The target is pantothenate synthetase from Corynebacterium glutamicum.

Target sequence: MQVATTKKALIDALLHHKSVGLVPTMGALHSGHASLVKAARAENDTVVASIFVNPLQFEALGDCDDYRNYPRQLDADLALLEEAGVDIVFAPDVEEMYPGGLPLVWARTGSIGTKLEGASRPGHFDGVATVVAKLFNLVRPDRAYFGQKDAQQVAVIRRLVADLDIPVEIRPVPIIRSADGLAESSRNQRLSADQRAQALVLPQVLSGLQRRKAAGEALDIQGARDTLASADGVRLDHLEIVDPATLEPLEIDGLLTQPALVVAAIFVGPVRLIDNIEL

Starting minibinder sequence: GEEEYMRFVKEIAKKANKDFMKLVGERGEEMLDEDGNLFTDKNKEILYQYALKHVREHPELADLSEDQVKKLAQDVVDRIADDYDETMESF

Computed backbone of the complex, before any changes:
Amino acid sequence: MQVATTKKALIDALLHHKSVGLVPTMGALHSGHASLVKAARAENDTVVASIFVNPLQFEALGDCDDYRNYPRQLDADLALLEEAGVDIVFAPDVEEMYPGGLPLVWARTGSIGTKLEGASRPGHFDGVATVVAKLFNLVRPDRAYFGQKDAQQVAVIRRLVADLDIPVEIRPVPIIRSADGLAESSRNQRLSADQRAQALVLPQVLSGLQRRKAAGEALDIQGARDTLASADGVRLDHLEIVDPATLEPLEIDGLLTQPALVVAAIFVGPVRLIDNIEL
Amino acid sequence: GEEEYMRFVKEIAKKANKDFMKLVGERGEEMLDEDGNLFTDKNKEILYQYALKHVREHPELADLSEDQVKKLAQDVVDRIADDYDETMESF
């Protein structure tokens, strides 16, 4: 496994590679990232992972200087990536990615970046689109891999490549769930045992919608919202049924006859959990 | 309204996170628990005190009740911790 910390080292490492799969990460890797690498390993001759905490997508991180003190365990991340079969790791510092501070030119996501998760995080998806465009230009992958758990991020990146004619295939990787159905997340470690039990209402409600669709029944989106809003220890942030490509709300008058995405967010105590299901 | 409240959350978060990241830079990896998590209960309490200070010093927030001050400071801590957790999940 080769580690490149500069753009030049990355470009040199890629000179003779044919099929390239990219797994962008921000470090602190776990089994979820291993699943992305596994998908990339199955489809490409060369697997590139990046490790870079992008300051452009986080309002609370401030400018690039505050980010430098963010603790990371690079050796553990590199060990995981090597075991998973990554060929090249691009691990630049902030000055390598953004010489002279914040970039003057940004990718803007427009309305798809300001709804749902983007409504509570202004500017977040513009920051994502900007760094992903930069990584795609540096790596020039044939395929890039993103977890479906962040469905809005996947939709934003799909629009980025479509709207700008970027020759990269976007590969969403299915949500990894524990045996009880809860989507895997580093946030789950902050749940008490009682809070984890309360959180299960989220995947159960989404599974219920999938079963109704599979049975040819009309969806009951408002019933799903009511279930989440009334659950003990749970506060509903949102549950919406949207067009998977545009994230525009869908009006469902009876049976579902088109592709749809249900996205949801809840609070269990102070912990915010997200989930989604494709219908 | 909610847009104005979130503006204050953002303003306070930038100031509190700057103070907190200075402390993290001085102490390094000793701030992490054995699983590598930065936002332990102890560290959240430190950050909460920075957030309280900045809420109480903010001229436009002088009329808030003590309960409102505490809620805003806690929302700031939760936002900063959530941003950090996002960097630990996936891209």

All structures, and all judgments of whether a mutation strengthens, weakens or preserves binding, are computed rather than measured.

With the starting minibinder as the template, serines in place of Lys10 and Glu29 are predicted to be neutral. Ser10, in helix 1, still rests against the target's Glu59 but gives up the lysine's salt bridge, while loop position 29 loses only a glancing contact with target Arg72. The bridge appears dispensable, and the template stays as it is.

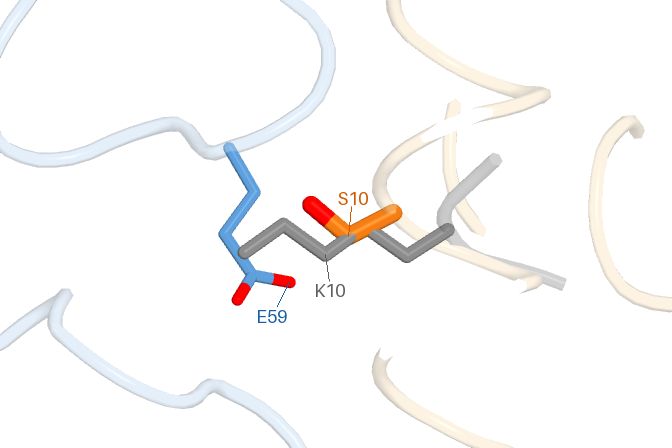
Serine (orange, new side chain) in place of Lys10 (gray, old side chain), beside target Glu59 (blue). Dashes in these pictures mark polar contacts in a single prediction; the discussion ignores those that don't recur across predictions.

Tyrosine in place of Arg79 and proline in place of Thr87, both in helix 3, leave predicted binding about the same. Tyr79 trades a salt bridge with target Glu59 for a hydrogen bond and touches the neighboring Ala60. The binder shifts, and position 87 moves from the target's Val53 and Phe58 to its Gln57, Phe58 and His124. Gains and losses may cancel, and neither mutation is kept.

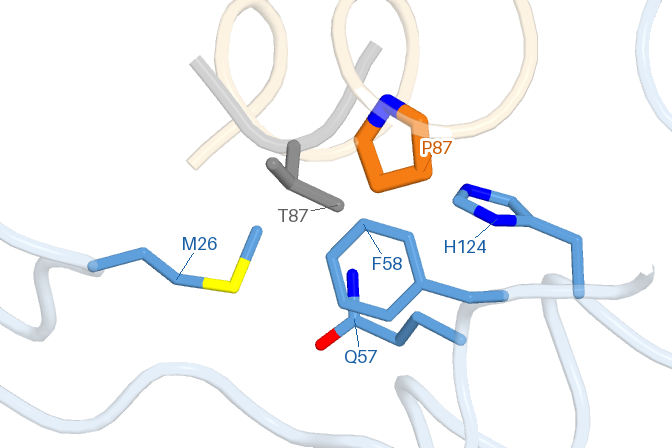
Proline in place of Thr87 near target Met26, Gln57, Phe58 and His124, with the old binder laid onto the new pose.

A variant with serine in place of Lys22 and phenylalanine in place of Asp83 is an equivalent predicted binder. Position 22 has no lasting contact with the target in either form. In helix 3, Asp83 lies against target Phe58 and pairs with target Arg121, whereas Phe83 lies against the target's Phe58 and Leu61. Nonpolar contact plausibly makes up for the lost salt bridge. The template is unchanged.

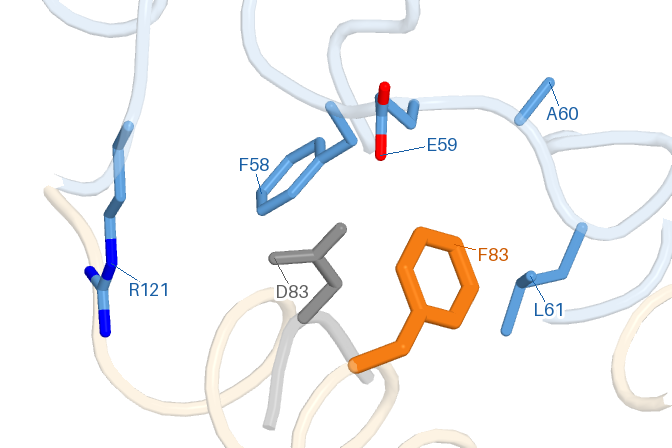
Phenylalanine in place of Asp83, with target Phe58, Leu61 and Arg121.

Histidine in place of Tyr84 is predicted to be beneficial. The tyrosine, in helix 3, rests on the target's Tyr70, and the histidine rests on its Tyr67. Binder Asn17 also gains hydrogen bonds to target Tyr67 and the backbone of target Leu61, suggesting that the smaller ring lets helix 1 settle against this surface. This variant becomes the template.

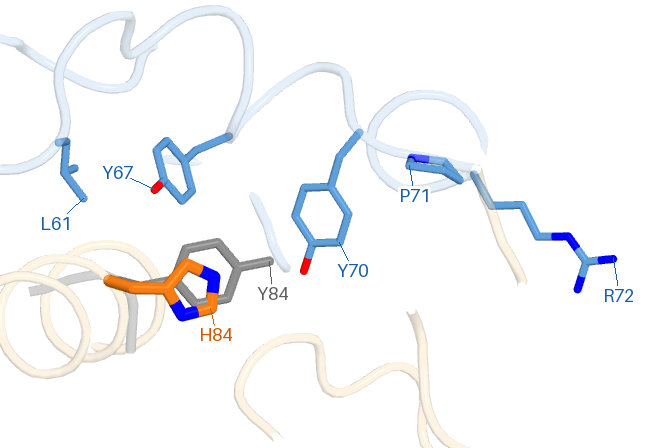
Histidine in place of Tyr84, with target Leu61, Tyr67 and Tyr70.

Predicted binding is weaker with serine in place of Asp35 and methionine in place of Asp83. Loop residue Asp35 only grazes target Gln189, but Asp83 in this template hydrogen-bonds to the backbone of target Glu59 and Ala60 as well as pairing with target Arg121. Methionine touches the target's Glu59 and Leu61 without replacing those polar bonds, which may explain the decline. Both mutations are dropped.

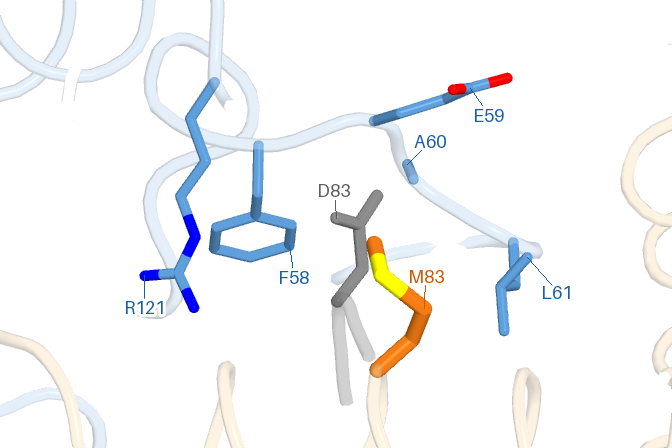
Methionine in place of Asp83, with target Glu59, Ala60, Leu61 and Arg121.

Serine in place of Phe91 gives a poorer predicted binder and is not retained. The binder's C-terminal phenylalanine sits loosely in a target pocket that includes Pro24, Thr25, Leu36 and Phe146. Serine forms a hydrogen bond to the backbone of that proline, but probably leaves too much of the pocket empty.

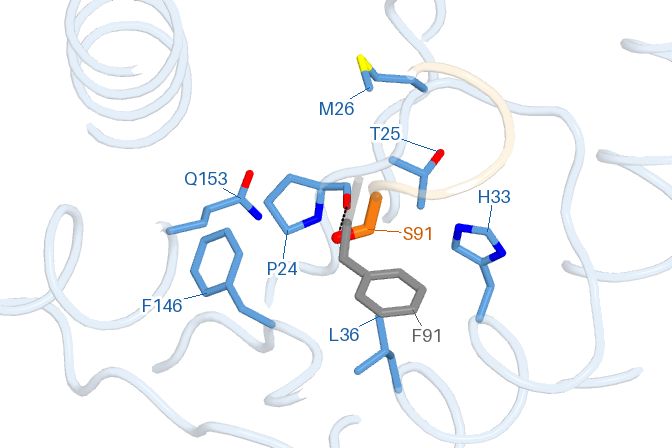
Serine in place of Phe91, among target Pro24, Thr25, Leu36 and Phe146.

Arginine in place of Lys10 together with serine in place of Glu89 is predicted to be strongly deleterious. The variant cannot be reliably placed on the target and is discarded. In the template, Glu89 of helix 3 forms a salt bridge with target Lys149 and hydrogen bonds with the target's Ser185, Ser186 and Arg187 backbone. Since arginine preserves the charge at position 10, losing this carboxylate is the likelier cause.

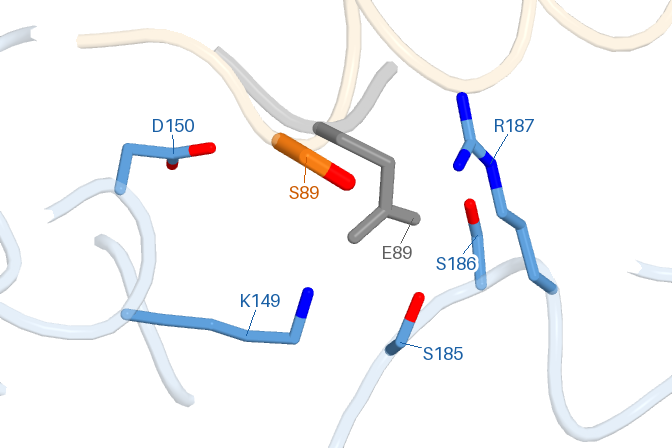
Serine in place of Glu89, with target Lys149, Ser185, Ser186 and Arg187.

With glutamate in place of Ile80 and leucine in place of Glu86, predicted binding is far weaker. No dependable bound structure emerges, and the template stands. Ile80 lies just within reach of the target's Ala60, Leu61 and Tyr67, where a charge may be poorly accommodated. Glu86 lies against the target's Phe58, Arg121 and His124, where an acid may suit the arginine. Either mutation could be responsible.

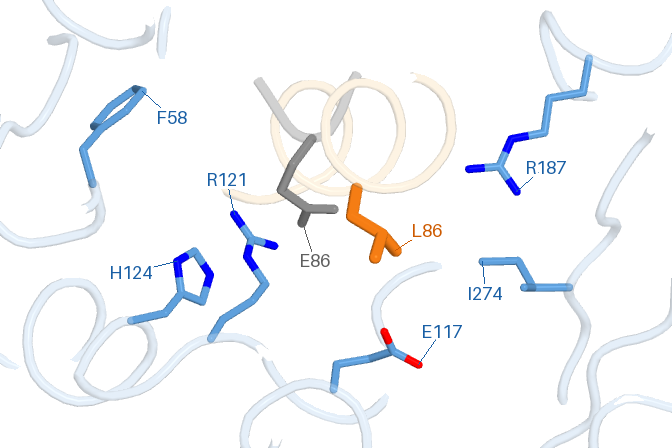
Leucine in place of Glu86, with target Phe58, Arg121, His124 and Arg187.

Tyrosine in place of Ile80 and histidine in place of Phe91 make a far poorer predicted binder, which is set aside. Its position on the target is uncertain, so only the old contacts offer clues. Tyrosine might crowd the space beside target Leu61, and histidine brings a smaller, more polar ring to the pocket around target Phe146.

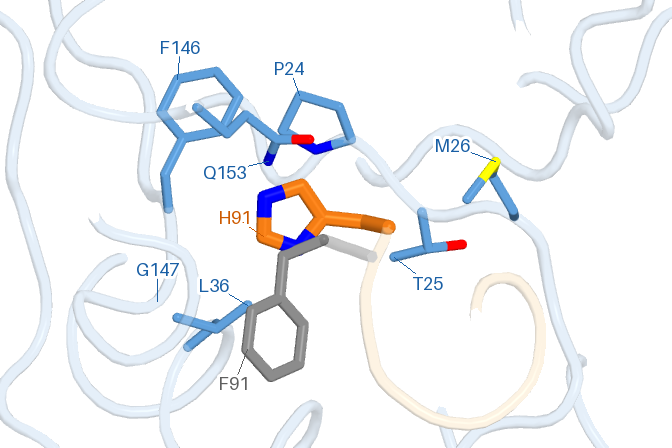
Histidine in place of Phe91, among target Pro24, Met26, Phe146 and Gln153.

Glycine in place of Asp83 and asparagine in place of Asp85 weaken predicted binding sharply, leaving no trustworthy model of the complex. The mutations remove the charges behind the salt bridges from Asp83 to target Arg121 and from Asp85 to target Arg187 and Arg190. Glycine may also destabilize helix 3. Neither is carried forward.

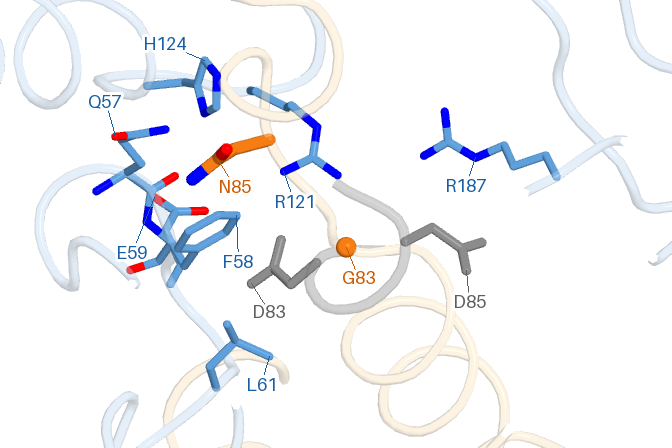
Glycine in place of Asp83 and asparagine in place of Asp85, laid onto the template's pose near target Phe58, Arg121 and Arg187.

The variant with arginine in place of Met21 and aspartate in place of Leu32 is a much poorer predicted binder and is rejected. Met21 of helix 1 normally covers the target's Asp66 and Tyr67, and loop residue Leu32 covers its Tyr70. The new contacts cannot be modelled with confidence, but charged groups are probably ill suited to these aromatic surfaces.

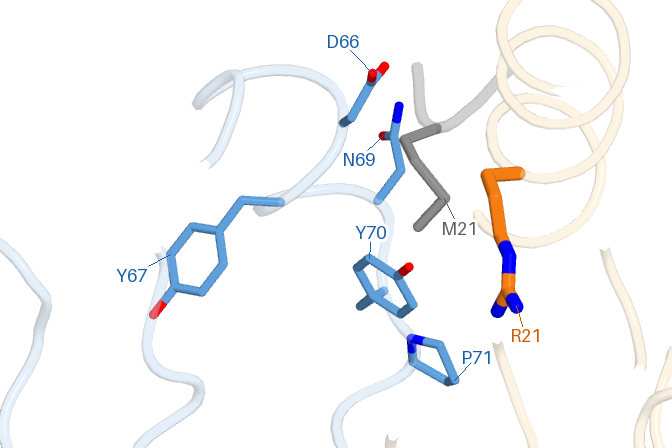
Arginine in place of Met21, with target Asp66, Tyr67 and Tyr70.

With leucine in place of Glu29 and valine in place of Asp83, predicted binding is far stronger. Leu29 exchanges a salt bridge with target Arg72 for contact along the target's Pro71, Arg72 and Gln73. Val83 gives up the aspartate's polar bonds and nestles against target Leu61 and Arg121. The binder shifts, so that its Lys10 leaves target Glu59 while its Lys18 pairs with target Asp66. A better nonpolar fit may drive the gain, although neither mutation is isolated, and variants with larger nonpolar residues at position 83 bring no benefit. Both mutations join His84 in the template.

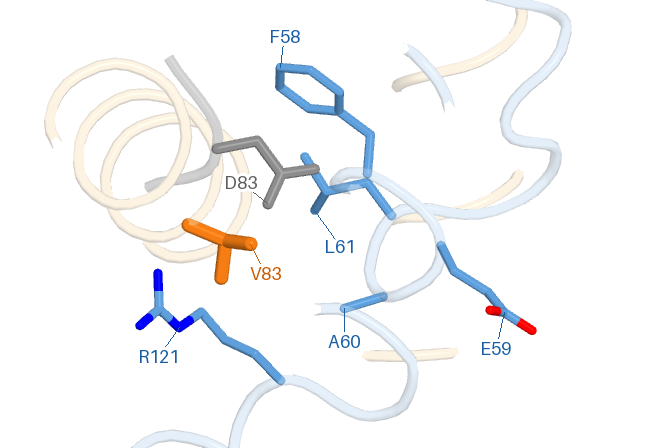
Valine in place of Asp83, with target Phe58, Leu61 and Arg121.

Glycine in place of Asp33 and tyrosine in place of Phe91 yield a better predicted binder. Position 33 keeps its backbone hydrogen bond to target Gln73. Tyr91 retains the ring's contacts with the target's Pro24, Thr25, Met26, Val131, Val132 and Phe146, and adds hydrogen bonds to target Gln57 and, through its backbone, to target Gly147 and Gln153. These bonds seem the likelier source of the gain, though glycine could also relax its loop. The template takes on both mutations.

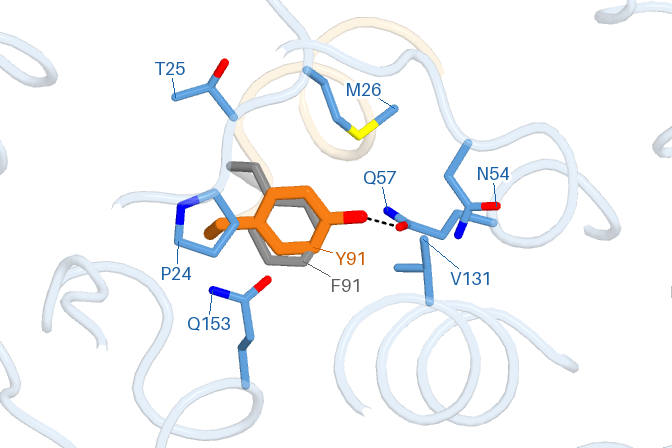
Tyrosine in place of Phe91, among target Pro24, Met26, Gln57, Val131 and Gln153.

Asparagine in place of Asp82 is predicted to be neutral and is not adopted. The salt bridge from this helix 3 position to target Arg190 becomes a hydrogen bond, and the amide also bonds to the backbone of target Pro270 and Arg272. The added bonds apparently offset the lost charge.

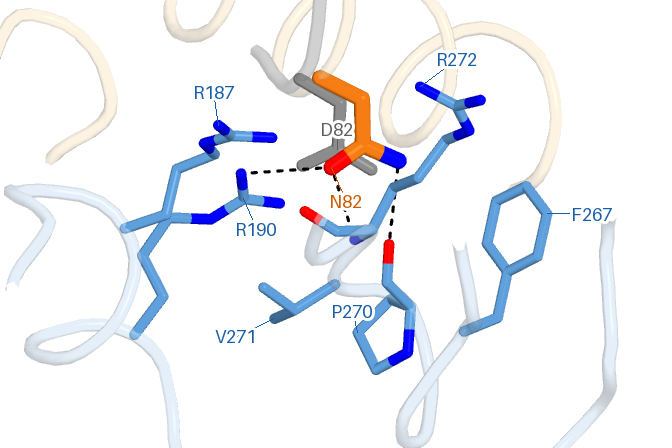
Asparagine in place of Asp82, with target Arg190, Pro270 and Arg272.

Histidine in place of Glu89 is predicted to be deleterious. Glutamate hydrogen-bonds to the target's Ser185 and Ser186, whereas histidine merely brushes its His30, Asp150 and Ser186. Binder Tyr91 also loses its backbone bond to target Gly147. This single mutation supports an anchoring role for the carboxylate, and the template keeps Glu89.

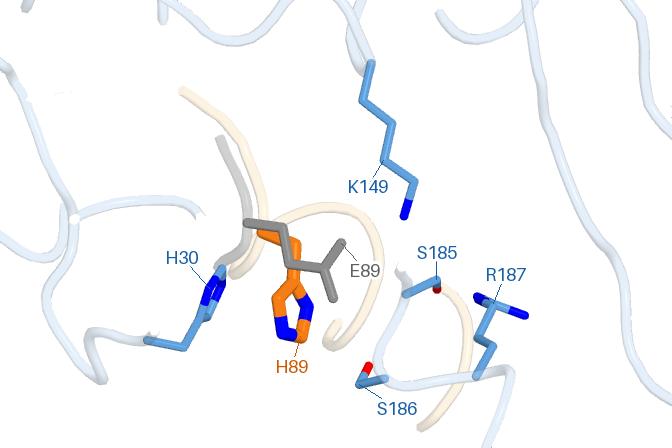
Histidine in place of Glu89, with target His30, Ser185 and Ser186.

Predicted binding is much weaker with leucine in place of Ile80 and tyrosine in place of His84, so neither is kept. Position 80 only skims target Leu61 either way. His84 fits among the target's Phe58, Tyr67 and Tyr70 and hydrogen-bonds to the tyrosines, while Tyr84 engages only Tyr70. This agrees with the earlier preference for histidine, although leucine may add to the loss.

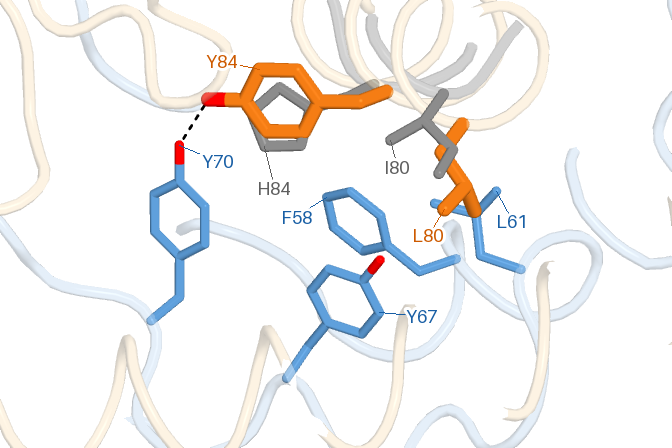
Tyrosine in place of His84 and leucine in place of Ile80, with target Phe58, Leu61, Tyr67 and Tyr70.

Histidine in place of Asp78 and glutamine in place of Tyr91 leave predicted binding essentially unchanged, and the template is retained. Neither residue at position 78 holds a contact with the target. Gln91 loses much of the ring's nonpolar contact, but still touches the target's Thr25 and Met26 and hydrogen-bonds to its Gln57. A ring thus seems optional if the side chain can make that bond, which the shorter serine does not.

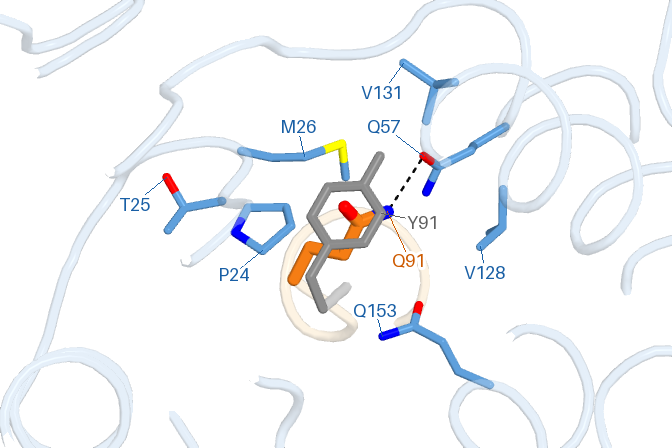
Glutamine in place of Tyr91, among target Thr25, Met26 and Gln57.

The best design overall carries Leu29, Gly33, Val83, His84 and Tyr91. It is a far better predicted binder than the starting sequence, and its interface is modelled with confidence.

Final sequence: GEEEYMRFVKEIAKKANKDFMKLVGERGLEMLGEDGNLFTDKNKEILYQYALKHVREHPELADLSEDQVKKLAQDVVDRIADVHDETMESY

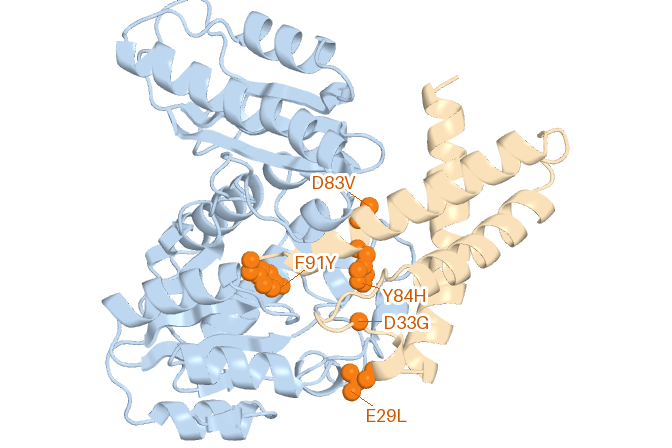
The whole final complex, with the target pale blue, the binder pale orange and the side chains that differ from the start as orange spheres.

Against this target, the predictions favor a binder anchored by the end of helix 3 and the short tail beyond it. Position 91 is best served by a side chain that reaches into the pocket and hydrogen-bonds to target Gln57, as tyrosine and glutamine do. Position 89 favors glutamate, facing the target's Ser185 and Ser186, and position 84 favors histidine, between its Tyr67 and Tyr70.

Around these anchors, the predictions favor nonpolar side chains at binder positions 21, 29 and 32, along the target's surface from Tyr67 to Gln73. Valine at 83 suits target Leu61, though its benefit is seen only together with Leu29. Acids at binder positions 85 and 86 complement the target's Arg121, Arg187 and Arg190, while position 82 accepts an acid or an amide.

The predictions argue directly against serine at 91, histidine at 89 and tyrosine at 84. On the less certain evidence of paired mutations, they also discourage charges at 21, 32 and 80, glycine or methionine at 83, tyrosine at 80 combined with histidine at 91, serine at 89, and removal of the acids at 85 and 86.